A tryptophan on a loop marks one edge of this site on a metalloendopeptidase-like membrane protein from Actinomycetes. Beside it lie strands bearing both hydrophobic and charged side chains, which an 83-residue helical minibinder meets mainly through its first helix. All structures and binding outcomes here are computer predictions, not measurements.

Target: MRFFALLLTVAIALGAPASADGERLEWPLRPRPAVMRMFDAPSPNWQPGHRGVDLAGTPGQRVYAAAPGTVVFAGELAGRPVVSVAHRGGLRTSYEPVVAAVRAGQRIDAGTMLGELQAGHAGCAAPACLHWGAMWGPASRADYVDPLGLLASTPIRLKPVR

Starting binder: DERLERLDEAFDLASDVALQRGDEDSQAPKNLDAFQNLSRKLLKGEFTDADRAVARALPDSVLDHFNGLPEKDEIVDIYRRLR

Backbone model:
């Protein structure tokens, strides 16, 4: 009981914060979006797949930073608007198609508005879809991961309406 | 050195976006990798006649992946020099 009470105290302290630091992601759309296409990133990276998730939204919908970080890229890239953010520990997130309201080099917090969702995502059954990517490591050897697996562990009822 | 690093970052960003767009252009990641490798060879003075044959197989559309990057004009110049 004494050591378990100490574990409970640590667990309560650890289990209470939805505000765990930049290793946890928040939803980039509000309210919580439907997932239109799941993560499916087979190795090696040359194989067909989906290196992120597609989230349902509407054209002009505000897109928010999933974690604190620094904007790596914001602007048109290969014909579509992209925002990319570097977080603690070598994690990066990407948001497409998003017309940026931020600039490269800008420091941001979780929940900072990154820009507005644009229509035109291929294969999107919603009015617009956000492609939300997460990846570890340097740009030259990125390991893509499912961003849904990085979401904060706090139960939904503890968060504002999504 | 700084030039090569800057260009490698541009290629990495273009490749990253192409990979995330996945099935839209299934050849793009391979074409970008080949283009990056040939560009490195050219800039290091290691470019051969065999490399030129590979470079001539690259589609012109590989350049579209750099639209919006400040390095675009330099990438186009390298592409022309490879051929």

Substitutions are always in the binder, and each mutant is built on and compared with the current lead, initially the starting design.

What does V17→T/R21→Y/N67→Q do? V17 touches target L77, and N67 hydrogen-bonds to target A78, backbone to backbone. R21 pairs with target E96 and bonds to the backbone of L77 and A78, despite lying near positive R80.

Result: The mutant is predicted to weaken binding. T17 and Q67 keep the old contacts, while Y21 hydrogen-bonds to E96 but loses the salt bridge and backbone bonds, a plausible cost.

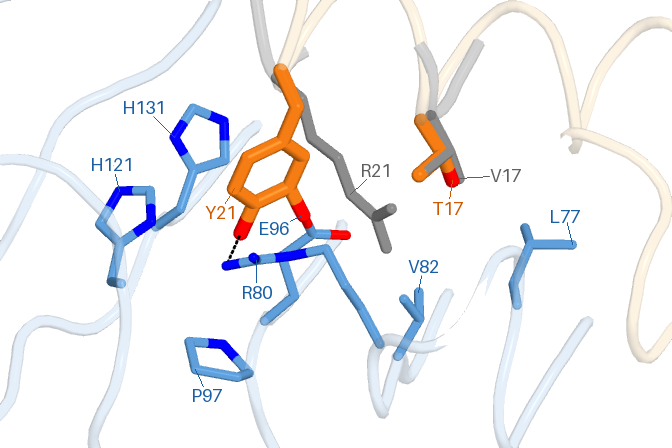
R21→Y and V17→T near target L77, R80 and E96, with old side chains gray, new ones orange and target residues blue. Throughout, dashed lines are the polar contacts of just the one model drawn; the description keeps to bonds found in a majority of the models.

How about D1→S/K30→R/Y79→L? Of these, only K30 steadily touches the target, at the loop tryptophan, W46.

Result: These substitutions are predicted to improve binding, and the mutant becomes the current lead. R30 also rests on W46, and the other two stay off the interface. Arginine may stack better on the ring, but no substitution can be credited alone.

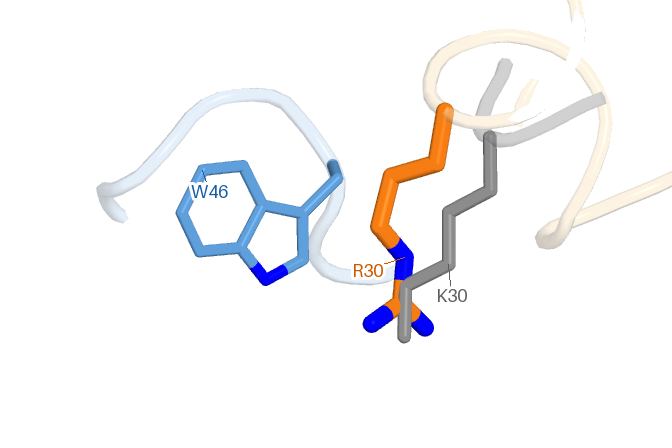
K30→R beside target W46.

What follows from Q20→H/N67→M? Q20 hydrogen-bonds to target S94 and H131 and lies against Y144; N67 holds the backbone of target A78.

Result: The pair is predicted to impair binding. M67 keeps its backbone bond and H20 still bonds to H131, but the S94 bond goes, as does binder D16's salt bridge to target R92. A rigid ring may not span the partners glutamine reaches.

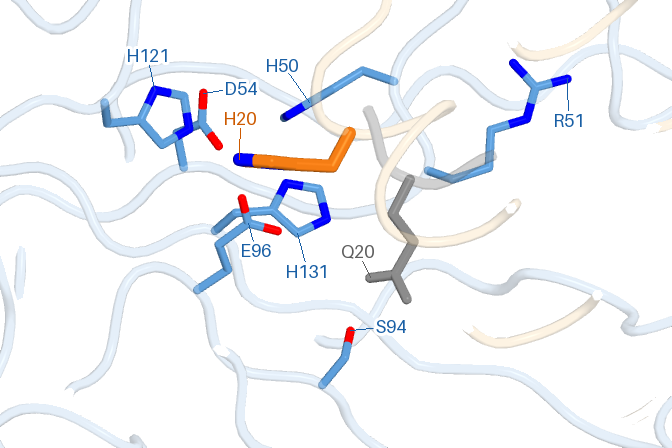
Q20→H among target S94, E96, H121 and H131.

Does S26→W matter? This loop serine only grazes target W46 and P48.

Result: Predicted binding is essentially unchanged, so the lead stays. W26 lies against target Q47, P48 and G49, a reminder that added contact need not bring a gain.

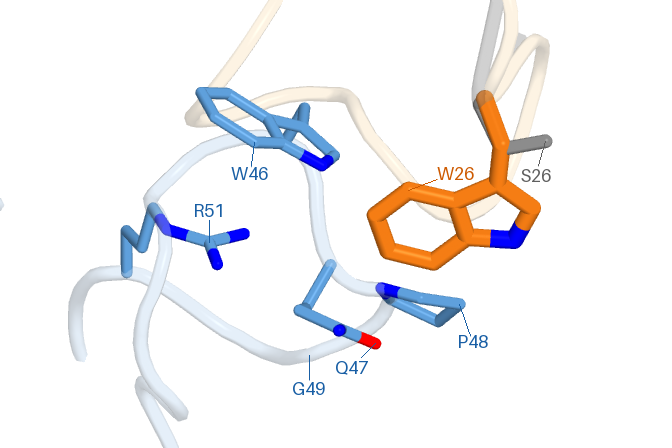
S26→W by the target loop from W46 to G49.

What about G22→I/N31→Q, where neither original residue has a steady target contact?

Result: This mutant is predicted to strengthen binding and takes over as the current lead. I22 meets target W46, binder L13 gains target V72, and Q31 stays clear. Covering the tryptophan with a hydrophobic side chain is the likely benefit, though the substitutions are not separated.

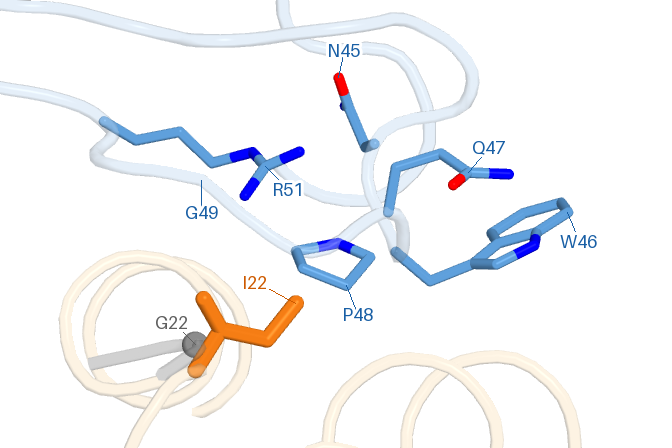
G22→I near target W46 and P48.

What happens with I22→R/G68→H? I22 rests on target W46, while G68 brushes target F73 and E76.

Result: The combination is predicted to weaken binding sharply. The binder shifts: R22 bonds to the backbone of W46 and touches P48, H68 meets E76, and binder D16 and Q20 lose their bonds to target R92 and S94. Either substitution could be displacing the first helix.

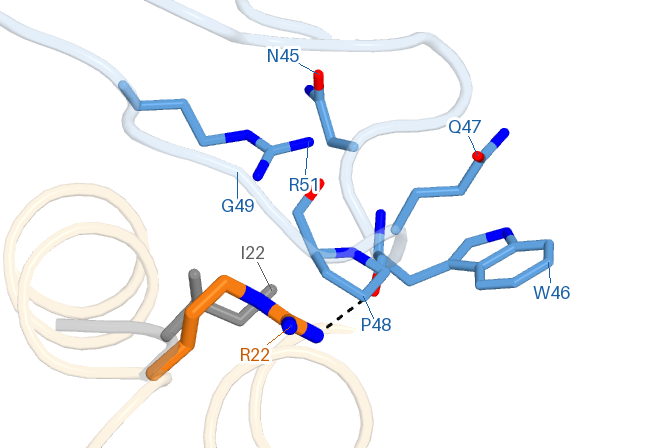
I22→R beside target W46, P48 and G49.

How does V17→L/E24→Q/R30→I fare? These positions supply contact with target L77, a salt bridge to R80 and contact with W46, respectively.

Result: The mutant is predicted to impair binding severely. The model cannot place it reliably, so there are no new contacts to read. Neutralizing E24 may contribute, but the cause is unresolved.

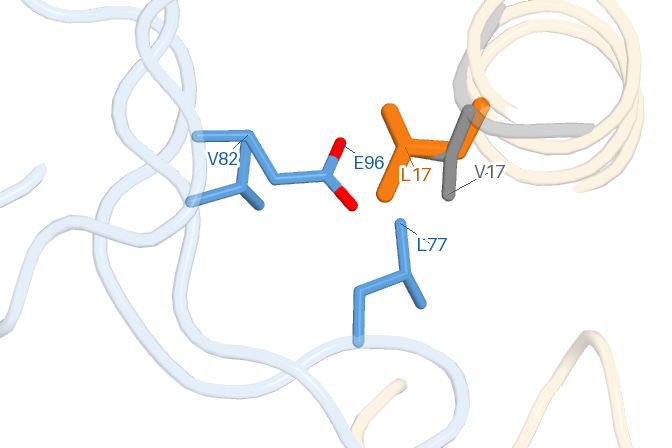
V17→L with target L77, V82 and E96.

What does L13→T do at the leucine touching target V72 and F73?

Result: Threonine is predicted to weaken binding. It keeps F73 but loses V72, and is probably too small and polar for this hydrophobic patch.

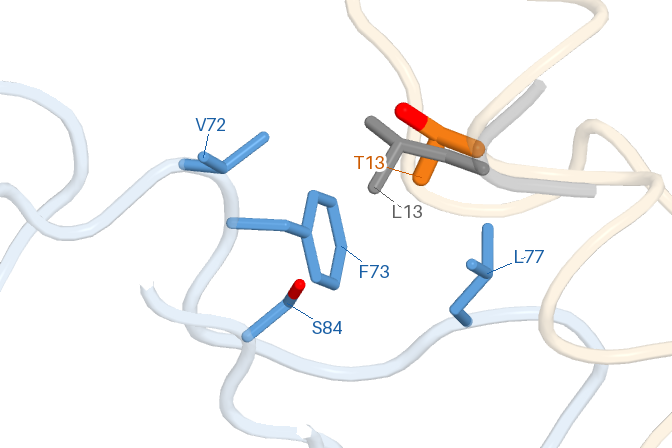
L13→T near target V72, F73 and L77.

And L13→I, facing the same V72 and F73?

Result: Isoleucine is predicted to improve binding, giving a new current lead. It retains both contacts, while binder D12 gains a salt bridge to target R92 and a bond to the A139 backbone, and binder D16 meets M135. Since threonine is also branched near the backbone, hydrophobic bulk and shape together probably seat the helix better.

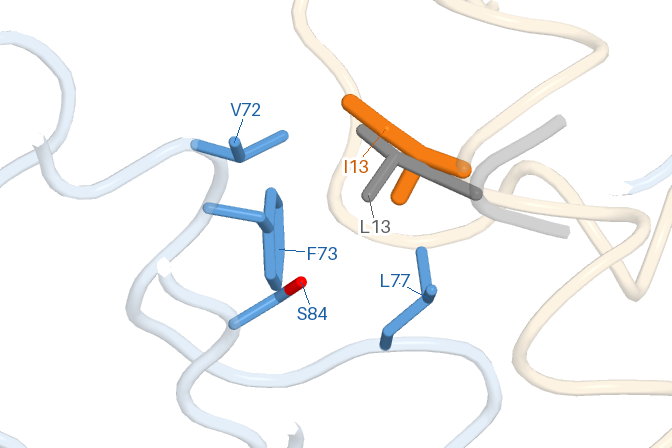
L13→I near target V72, F73 and L77.

What comes of R21→E? The arginine pairs with target E96 and bonds to the backbone of L77 and A78.

Result: Reversing the charge is predicted to impair binding greatly. E21 pairs with target R37 instead, binder D23 loses its own bridge to R37, and binder D12 loses target R92. Repulsion from E96 plausibly drives the rearrangement.

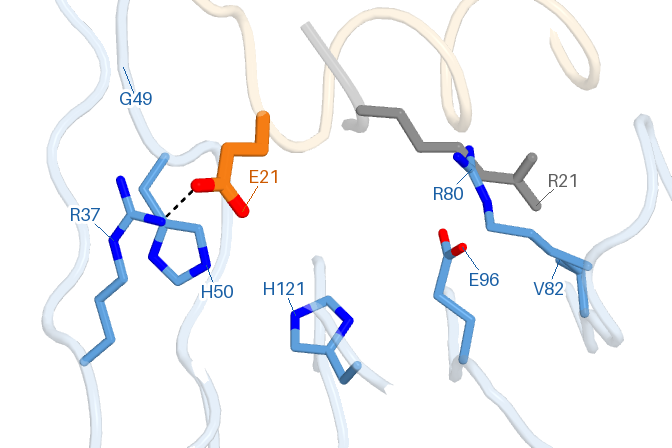
R21→E among target R37, H50, R80 and E96.

What of E24→H, at the glutamate that forms a salt bridge with target R80?

Result: This substitution is predicted to weaken binding substantially. H24 merely grazes target P48, and binder D12 and I22 lose their holds on R92 and W46. The charge pair seems to steady contacts well beyond itself.

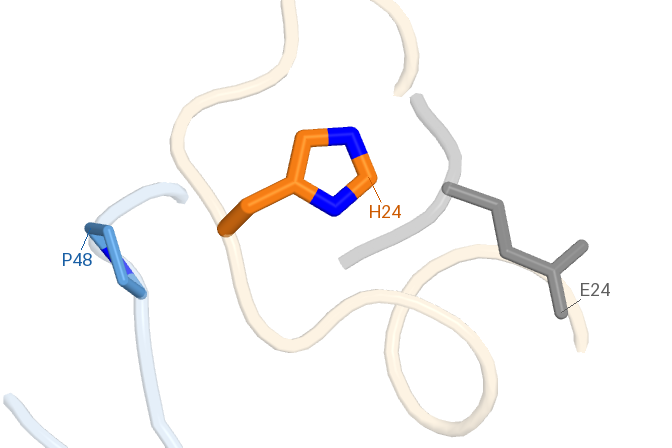
E24→H near target P48, with the old binder laid onto the new pose.

What difference does D16→E make? The aspartate pairs with target R92, hydrogen-bonds to Y144 and touches M135.

Result: The extra methylene is predicted to impair binding strongly. E16 keeps R92 and M135 but trades Y144 for S84, while binder D12 loses R92 and A139, and binder Q20 its bond to H131. This network appears to need the right length as well as the right charge.

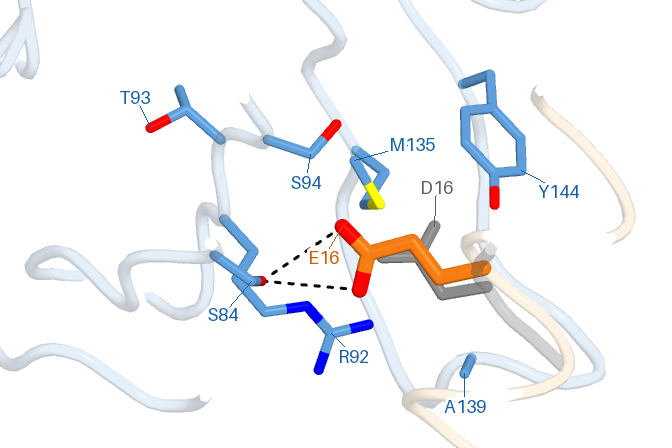
D16→E among target S84, R92, M135 and Y144.

How do E24→D/S26→D behave together? E24 pairs with target R80, and S26 has no steady contact in the current lead.

Result: They are predicted to weaken binding by a wide margin. D24 only skims target P48 and D26 skims W46; the R80 bridge is gone, along with binder D12's bridge to R92. Aspartate may be too short to reach R80, although D26 could share the blame.

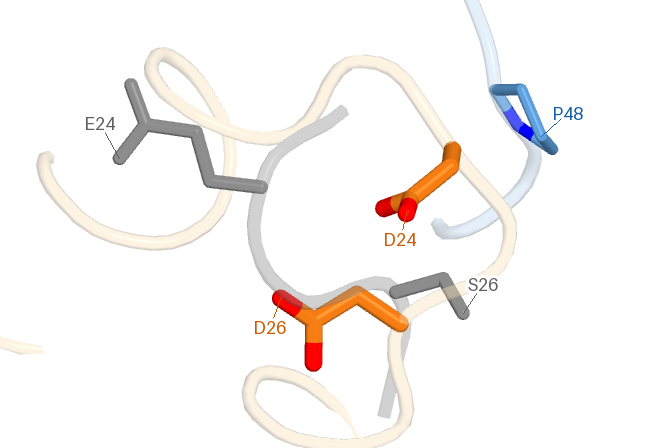
E24→D and S26→D with target P48, the old binder laid onto the new pose.

What is the effect of L19→F? The leucine nestles among target N45, W46, R51, A139 and Y144.

Result: Phenylalanine is predicted to impair binding. It keeps these neighbors except A139, but binder Q20 leaves target S94 and Y144 for R51, and binder D12 loses R92. The larger ring probably nudges the helix off its polar partners.

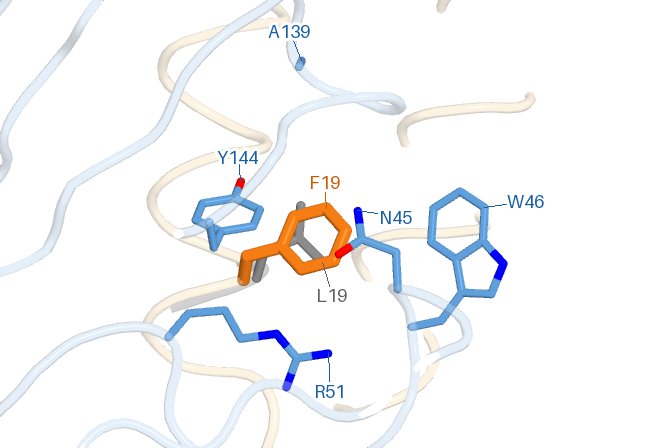
L19→F among target N45, W46, R51, A139 and Y144.

Where does G68→R take us? This loop glycine lies lightly against target F73 and E76.

Result: The mutant is predicted to weaken binding. R68 contacts both more fully, but binder N67 loses target A78, L69 loses L77, and D16 loses its bridge to R92. Glycine may allow a loop shape that larger residues disturb.

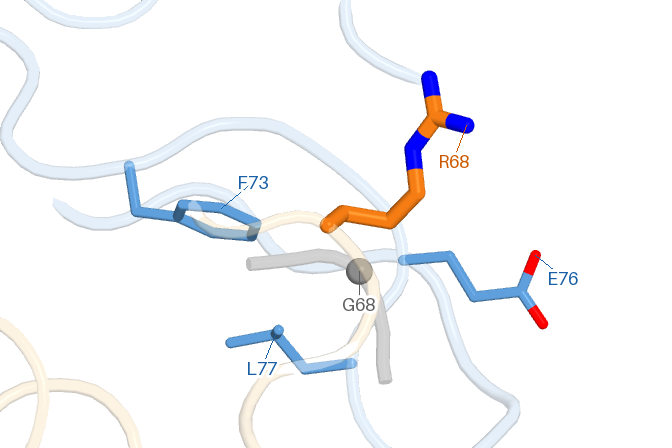
G68→R beside target F73, E76 and L77.

What about D12→E/L19→R/R21→K? D12 engages target R92, P138 and A139, L19 sits between target W46 and Y144, and R21 holds target E96 and the L77–A78 backbone.

Result: This mutant is predicted to impair binding heavily, and no dependable placement emerges. Putting R19 near positive target R51 is one possible cause among the three substitutions.

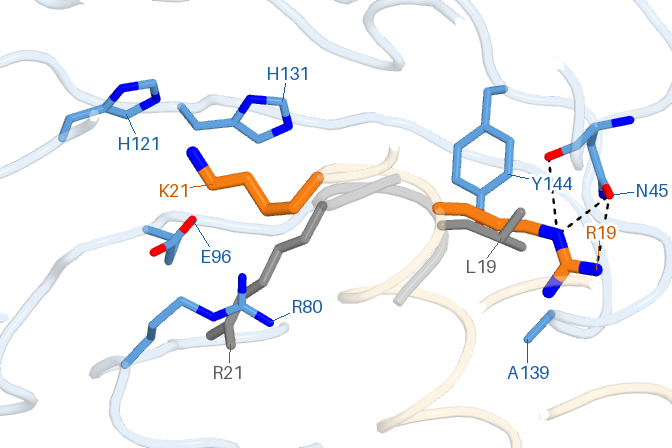
L19→R and R21→K with target N45, R80, E96 and Y144.

The best design overall is therefore the L13→I mutant, carrying D1→S/L13→I/G22→I/K30→R/N31→Q/Y79→L. It is predicted to bind far more strongly than the start, with a confidently modelled interface.

Final binder: SERLERLDEAFDIASDVALQRIDEDSQAPRQLDAFQNLSRKLLKGEFTDADRAVARALPDSVLDHFNGLPEKDEIVDILRRLR

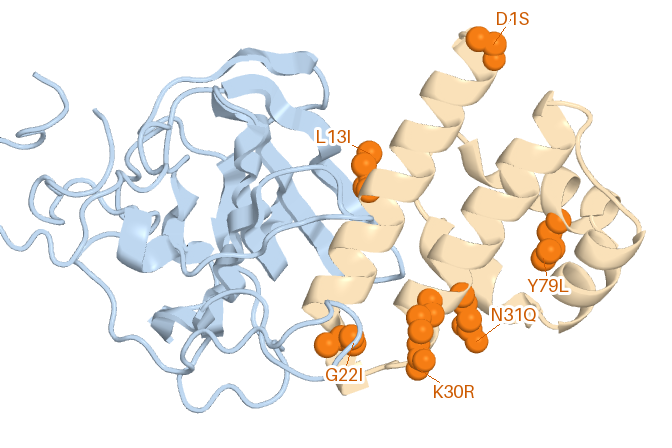
The final complex, with the target pale blue, the binder pale orange and side chains that differ from the start as orange spheres.

What, then, does this target want? The predictions favor a first helix with fitted hydrophobic side chains: isoleucine at 13 against target V72 and F73, leucine at 19 between W46 and Y144 and, less certainly, valine at 17 on L77 and isoleucine at 22 on W46. Binder R30 also covers W46, while N67 and L69 hold the target's F73–A78 stretch.

They also favor polar groups of the right charge and reach: aspartates at 12 and 16 for target R92, glutamine at 20 for S94 and H131, arginine at 21 for E96, aspartate at 23 for R37 and glutamate at 24 for R80. They argue against a small polar residue at 13, a longer acid at 16, an aromatic ring at 19, charge reversal at 21, loss of glutamate at 24, and bulk in place of glycine at 68.